Designing a minibinder against a protein-tyrosine-phosphatase

Target, a protein-tyrosine-phosphatase from Euteleostomi: MLQLCKITDALLIGNARSACSDELIGREGVTLCVNVSKQQPFPSARVGTLRVPVYDDPNENLYKYFDRCADAVQDEAGRGGRTVVYCKNGRSRSATVCVAYLMKHRSLSLTDAFQEGGTVVQ

Starting binder, 94 residues: MSLREASLKLLDEAREKIMKRIAEKAGDDEEVKRKVEFHLNPLLFHLALKLREMIGEFKSIDDLVEFMRGKLKQDEQIADALIEKYRREKRRRQ

The site is a mostly helical, largely hydrophobic surface, and binder helix 2 lies across it. Binder Phe38, His39, Pro42 and Leu43 gather around target Phe66, while binder Phe45 sits among target residues including Val99, Ala113 and Phe114. Helix 3 rests against target Tyr63 and the loop at Pro58, and helix 1 touches target Leu110. The target's Asp56 and Asp67 add negative charge at the edges. All structures and binding outcomes here are computer predictions, not measurements.

The first mutant is H39V, in helix 2, and the result is a large loss of predicted binding relative to the start. Binder His39 lies against target Tyr63 and Phe66 and hydrogen-bonds to Asp67. With valine, the binder cannot be placed reliably. A short, branched side chain may be unable to span this space, and it offers the aspartate no partner.

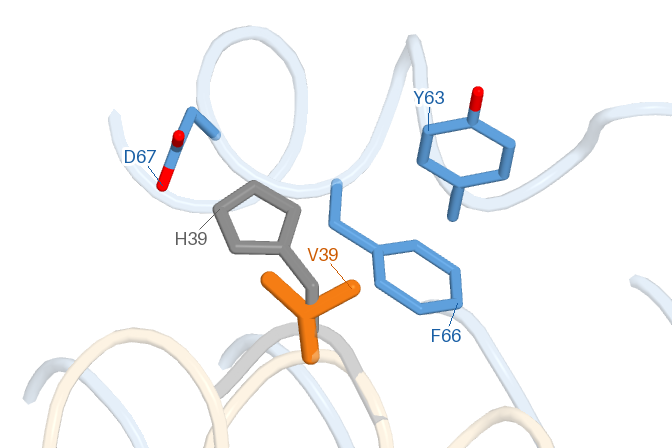
H39V beside target Tyr63, Phe66 and Asp67, with the old side chain in gray, the new one in orange and target residues in blue. Here and below, any dashes link polar atoms that lie close in one sampled model; only those that persist from model to model count as bonds in the text.

The I78Y mutant, in helix 3, shows greatly reduced predicted binding. Tyrosine meets target Tyr63 as isoleucine does, but binder Met54 loses touch with target Pro58. The larger ring may disturb the fit, though the contacts hardly explain so large a drop.

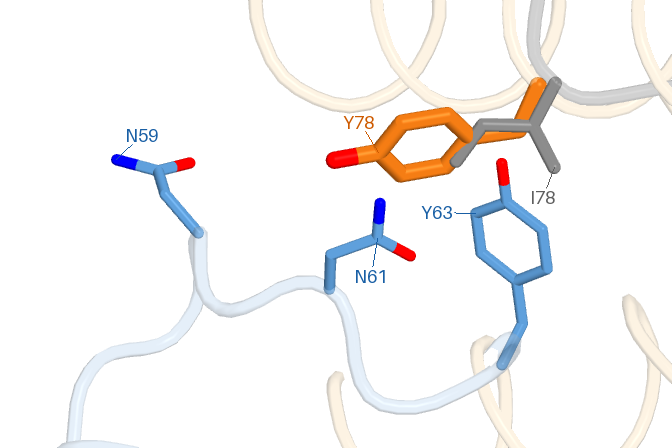
I78Y with target Asn59, Asn61 and Tyr63.

The helix 1 change D12M is predicted to strengthen binding, and this mutant becomes the current lead. Binder Asp12 has no lasting contact with the target, whereas Met12 reaches target Phe114. Binder Leu44 also picks up target Leu110, and binder His46 picks up target Pro58. A flexible nonpolar chain plausibly covers the phenyl ring in a way that a short carboxylate cannot.

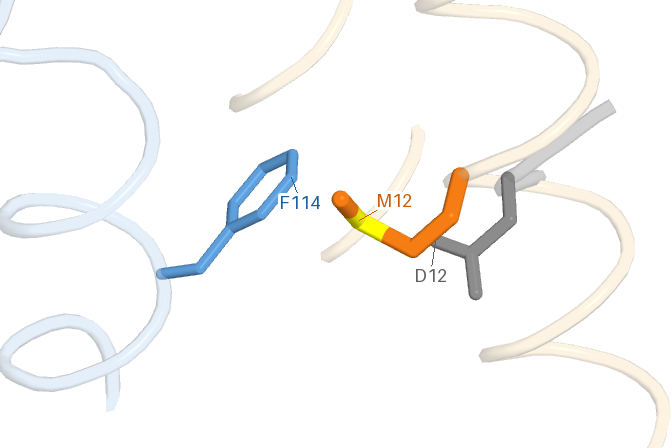
D12M with target Phe114.

For L11V, next door in helix 1, the computed result is parity with the current lead, so leucine stays. The shorter valine only grazes target Phe114, while binder Leu8 comes into contact with that ring, perhaps compensating. The contacts of binder Leu43, Leu44 and His46 with target Phe66, Leu110 and Pro58, respectively, drop out at no evident cost.

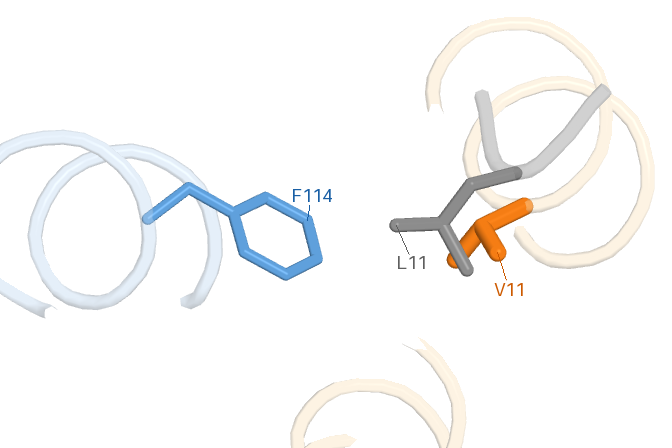
L11V with target Phe114.

The mutant combining L43I in helix 2 with K71I and L82F in helix 3 shows much weaker predicted binding. In the current lead, binder Leu43 touches target Tyr63 and Phe66, binder Lys71 hydrogen-bonds to target Asn59 and the Pro58 backbone, and binder Leu82 leans on target Tyr63. The mutant has no dependable binding mode. Crowding around Tyr63 is possible, but no single change can be blamed.

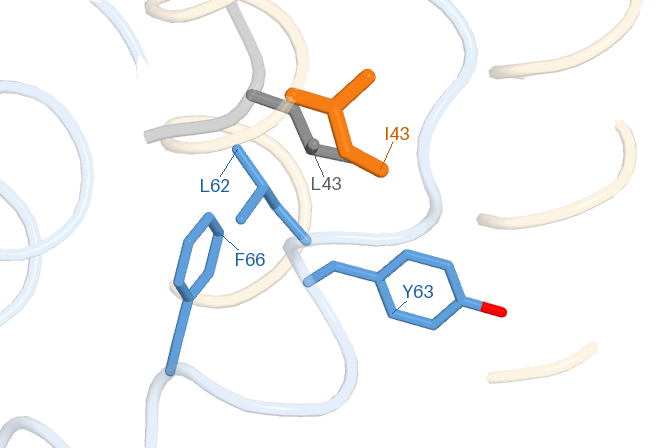
L43I laid onto the earlier design's pose, with target Leu62, Tyr63 and Phe66.

Within helix 2, P42V strengthens modelled binding and joins D12M in the current lead. Valine keeps proline's contacts with target Phe66 and Ala100, while target Met103 passes to binder Phe38. Binder Leu8 gains target Phe114, and binder Tyr86 hydrogen-bonds to target Asp67. Binder Arg15, Phe38 and His39 let go of target Leu110, Asp67 and Tyr63, respectively. Valine restores the backbone NH that proline lacks, so the helix may settle better while staying nonpolar here.

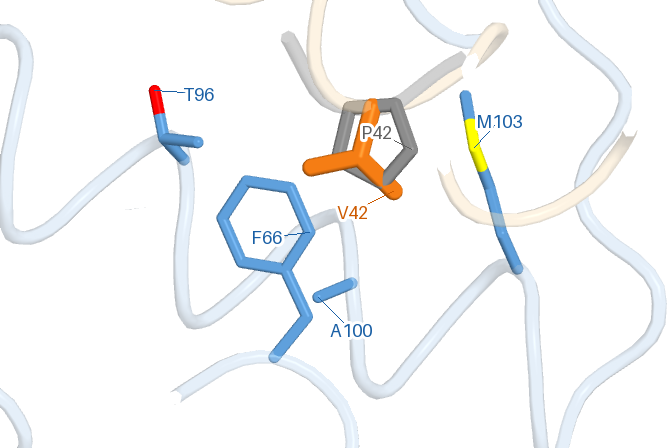
P42V with target Phe66, Thr96, Ala100 and Met103.

With F38D, L43V and L82I together, the result is a large predicted loss relative to the current lead. The binder shifts to a different pose. Binder Phe38 fits among target Phe66, Ala100, Met103 and Lys104, but Asp38 instead forms a salt bridge with target Arg91. Binder residue 43 leaves target Tyr63 and Phe66 for Val121, and binder Ile82 finds no stable partner. A charge probably suits the phenylalanine's hydrophobic site poorly, although that change is not isolated.

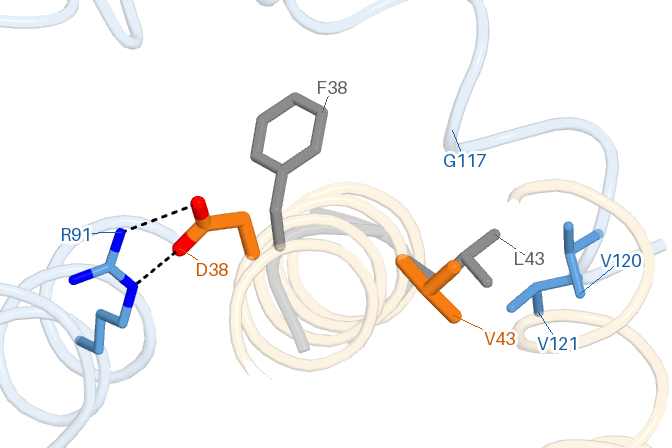
F38D and L43V, with the old binder laid onto the new pose, near target Arg91, Gly117, Val120 and Val121.

The L43M mutant shows essentially unchanged predicted binding and is not kept. Methionine lies against target Tyr63 and Phe66 just as leucine does, and binder His39 regains target Tyr63. This aromatic pair seems to accept either nonpolar chain, the two being similar in size.

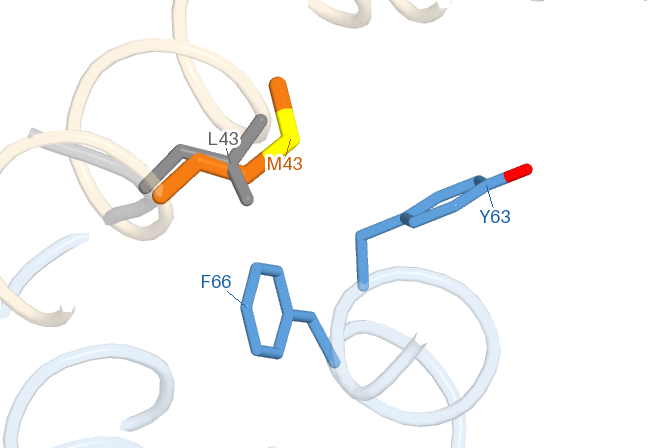
L43M with target Tyr63 and Phe66.

The helix 2 change N41D leaves computed binding about as it is, and asparagine stays. Both side chains touch target Met103 and Leu110. Their shapes are nearly identical, and the new charge may remain exposed enough to water to cost little.

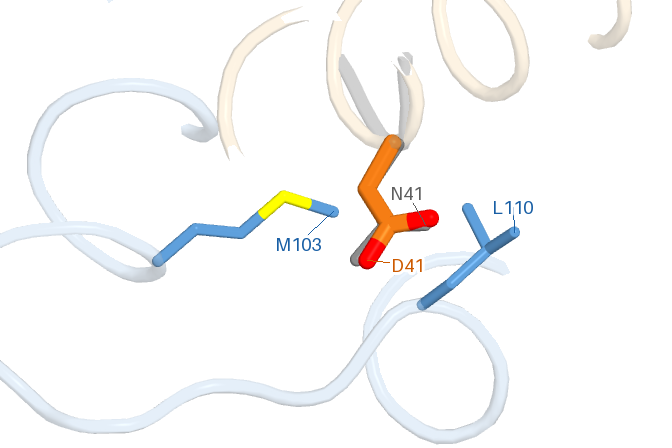
N41D with target Met103 and Leu110.

For K50D, further along helix 2, predicted binding falls far below that of the current lead. Binder Lys50 forms a salt bridge with target Asp56. Aspartate holds no persistent contact, and the binder sits differently on the target. Replacing an attractive pair with two neighboring negative charges is a likely cause.

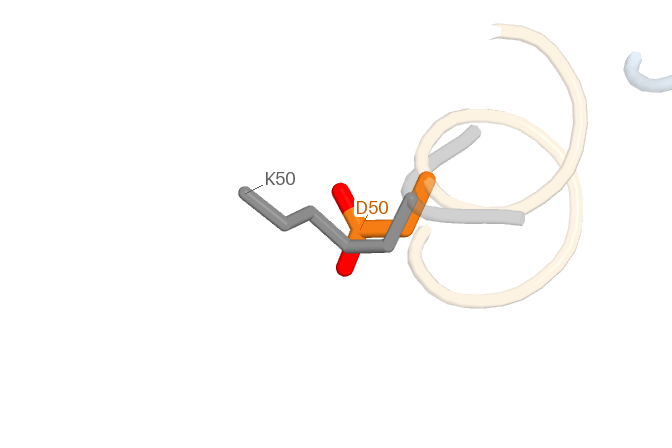
K50D, with the old binder laid onto the new pose and no target residue close enough to be drawn.

The mutant carrying L43Y, F45H and E53L, all in helix 2, shows sharply reduced predicted binding. In the current lead, binder Leu43 meets target Tyr63 and Phe66, binder Phe45 nestles among target Thr96, Val99, Ala113, Phe114 and Gly117, and binder Glu53 just brushes target Arg91 and Ser92. No trustworthy pose emerges for the mutant. A polar histidine in a largely nonpolar pocket and a bulky tyrosine at 43 are both plausible causes, but their effects cannot be separated.

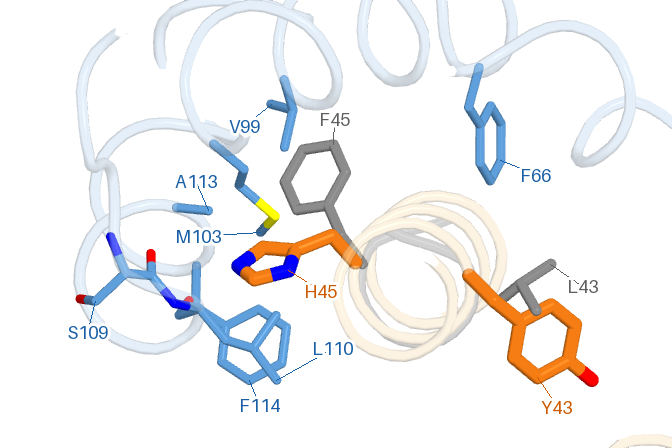
F45H and L43Y laid onto the earlier design's pose, with target residues including Phe66, Val99, Ala113 and Phe114.

Back in helix 1, L8K is predicted to weaken binding. Binder Leu8 rests on target Phe114, whereas lysine makes no sustained contact. Binder Met12 also loses that ring, and binder Leu44 loses target Leu110. New contacts from binder Arg15, His46 and Lys71 to target Leu110, Leu62 and the Pro58 backbone, respectively, do not make up the difference. The charge appears to loosen the nonpolar cluster around Phe114.

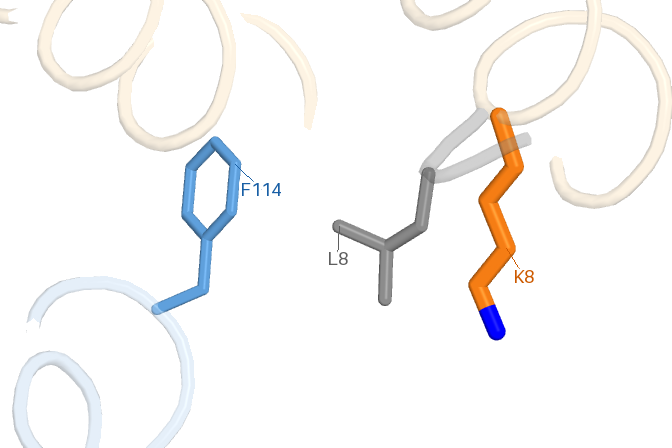
L8K with target Phe114.

For H46Q in helix 2, modelled binding is level with the current lead, which stays as it is. Binder His46 touches target Ser92 and Thr96, and glutamine keeps only Thr96. The salt bridge from binder Lys50 to target Asp56 also disappears. That bridge thus looks dispensable, suggesting that K50D suffers more from its added negative charge than from the missing pair.

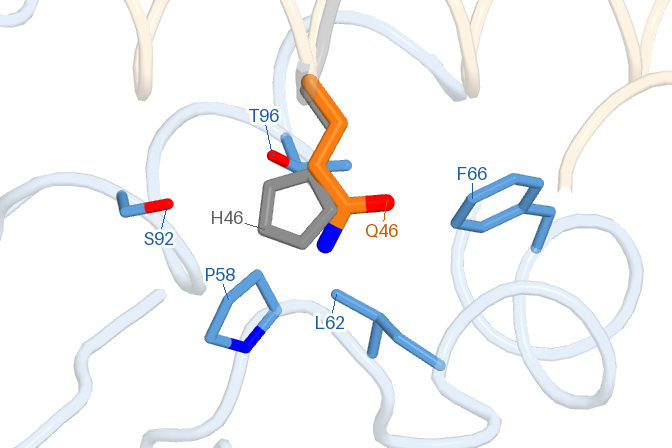
H46Q with target Pro58, Leu62, Phe66, Ser92 and Thr96.

The mutant combining H39Q, H46Q and A48H in helix 2 shows improved predicted binding, and all three changes enter the current lead. Binder Gln39 keeps target Phe66 and hydrogen-bonds to Asp67, which His39 no longer does in the preceding lead. Binder Gln46 again retains only target Thr96, and the Lys50 salt bridge again goes. Binder His48 meets target Phe114 as alanine does, but offers a ring in place of a methyl group. Since H46Q alone is neutral, the gain may come from the hydrogen bond, the ring or both. Neither is tested alone.

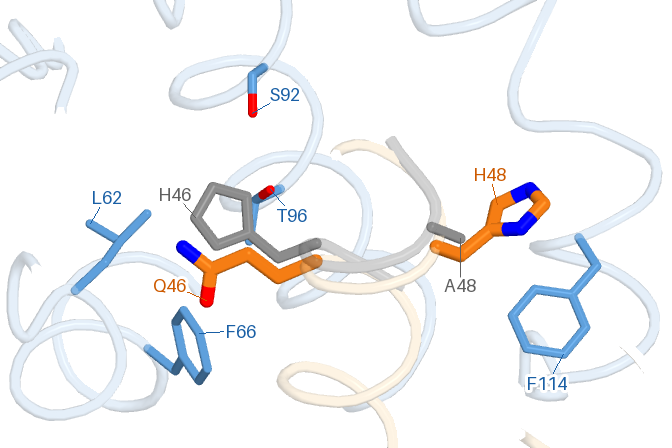
H46Q and A48H with target Leu62, Phe66, Ser92, Thr96 and Phe114.

The helix 3 change K71P leaves expected binding much as it is and is not carried forward. Proline gives up lysine's hydrogen bond to target Asn59 and has no regular partner, while binder Arg52 gains target Gly118. The bond to this loop seems to matter little. The contacts do not explain why proline is tolerated in this helix.

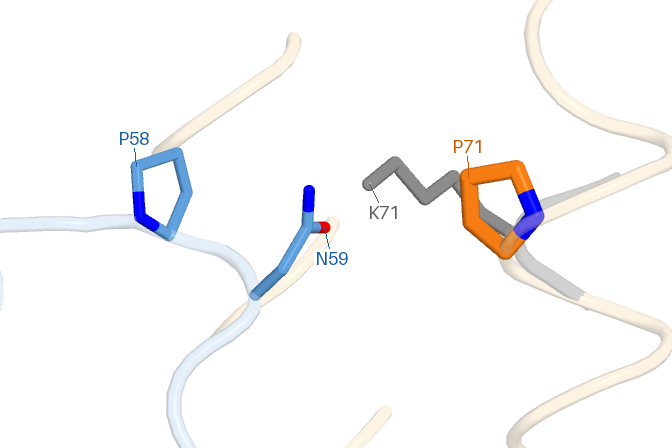
K71P with target Pro58 and Asn59.

For L8D, N41Q and L49E together, the computed result is a large loss relative to the current lead. Binder Asp8 leaves target Phe114, as do binder Leu11 and Met12, although binder Phe45 gains it. Binder Gln41 keeps target Met103, but both it and binder Leu44 lose target Leu110. Binder Glu49 retains target Ser92 and drops Val121. The release of helix 1 echoes L8K and suggests that charge is unwelcome at position 8, though any of the changes could contribute.

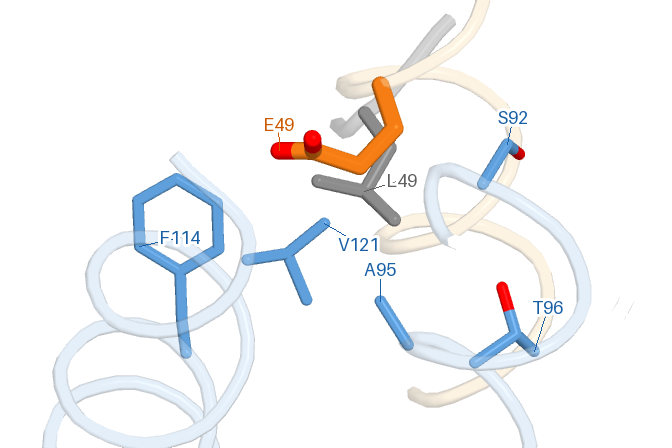
L49E with target Ser92, Ala95, Thr96, Phe114 and Val121.

The best design carries D12M, H39Q, P42V, H46Q and A48H. Its predicted binding is far better than that of the start, and its interface is modelled with confidence.

Final binder: MSLREASLKLLMEAREKIMKRIAEKAGDDEEVKRKVEFQLNVLLFQLHLKLREMIGEFKSIDDLVEFMRGKLKQDEQIADALIEKYRREKRRRQ

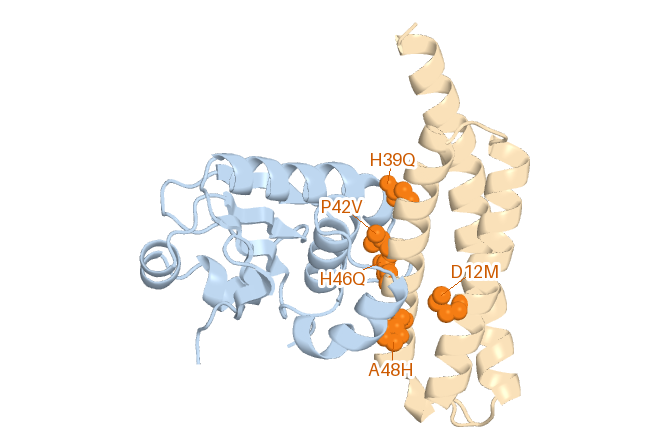
The whole final complex, with the target in pale blue, the binder in pale orange and the side chains that differ from the start as orange spheres.

The predictions favor a hydrophobic face on binder helix 2. Phe38, Val42 and Leu43 surround target Phe66, binder Phe45 occupies the pocket by target Val99 and Ala113, and binder Leu44 and Leu49 reach target Leu110 and Val121. Valine is preferred to proline at 42, and leucine or methionine serves at 43. The case for phenylalanine at 38 and 45 rests on their contacts and on mutants with several changes. The predictions also favor covering target Phe114 with nonpolar chains at binder positions 8, 11 and 12, with His48 alongside.

At the edges, the best design offers target Asp67 hydrogen bonds from binder Gln39 and Tyr86, and lays aliphatic Ile78 and Leu82 against target Tyr63. Binder positions 41, 46 and 71 tolerate the single changes tried. The predictions disfavor charge at 8, valine at 39, an acid at 50 near target Asp56, tyrosine at 78, and combinations that put polar or charged groups into the hydrophobic face.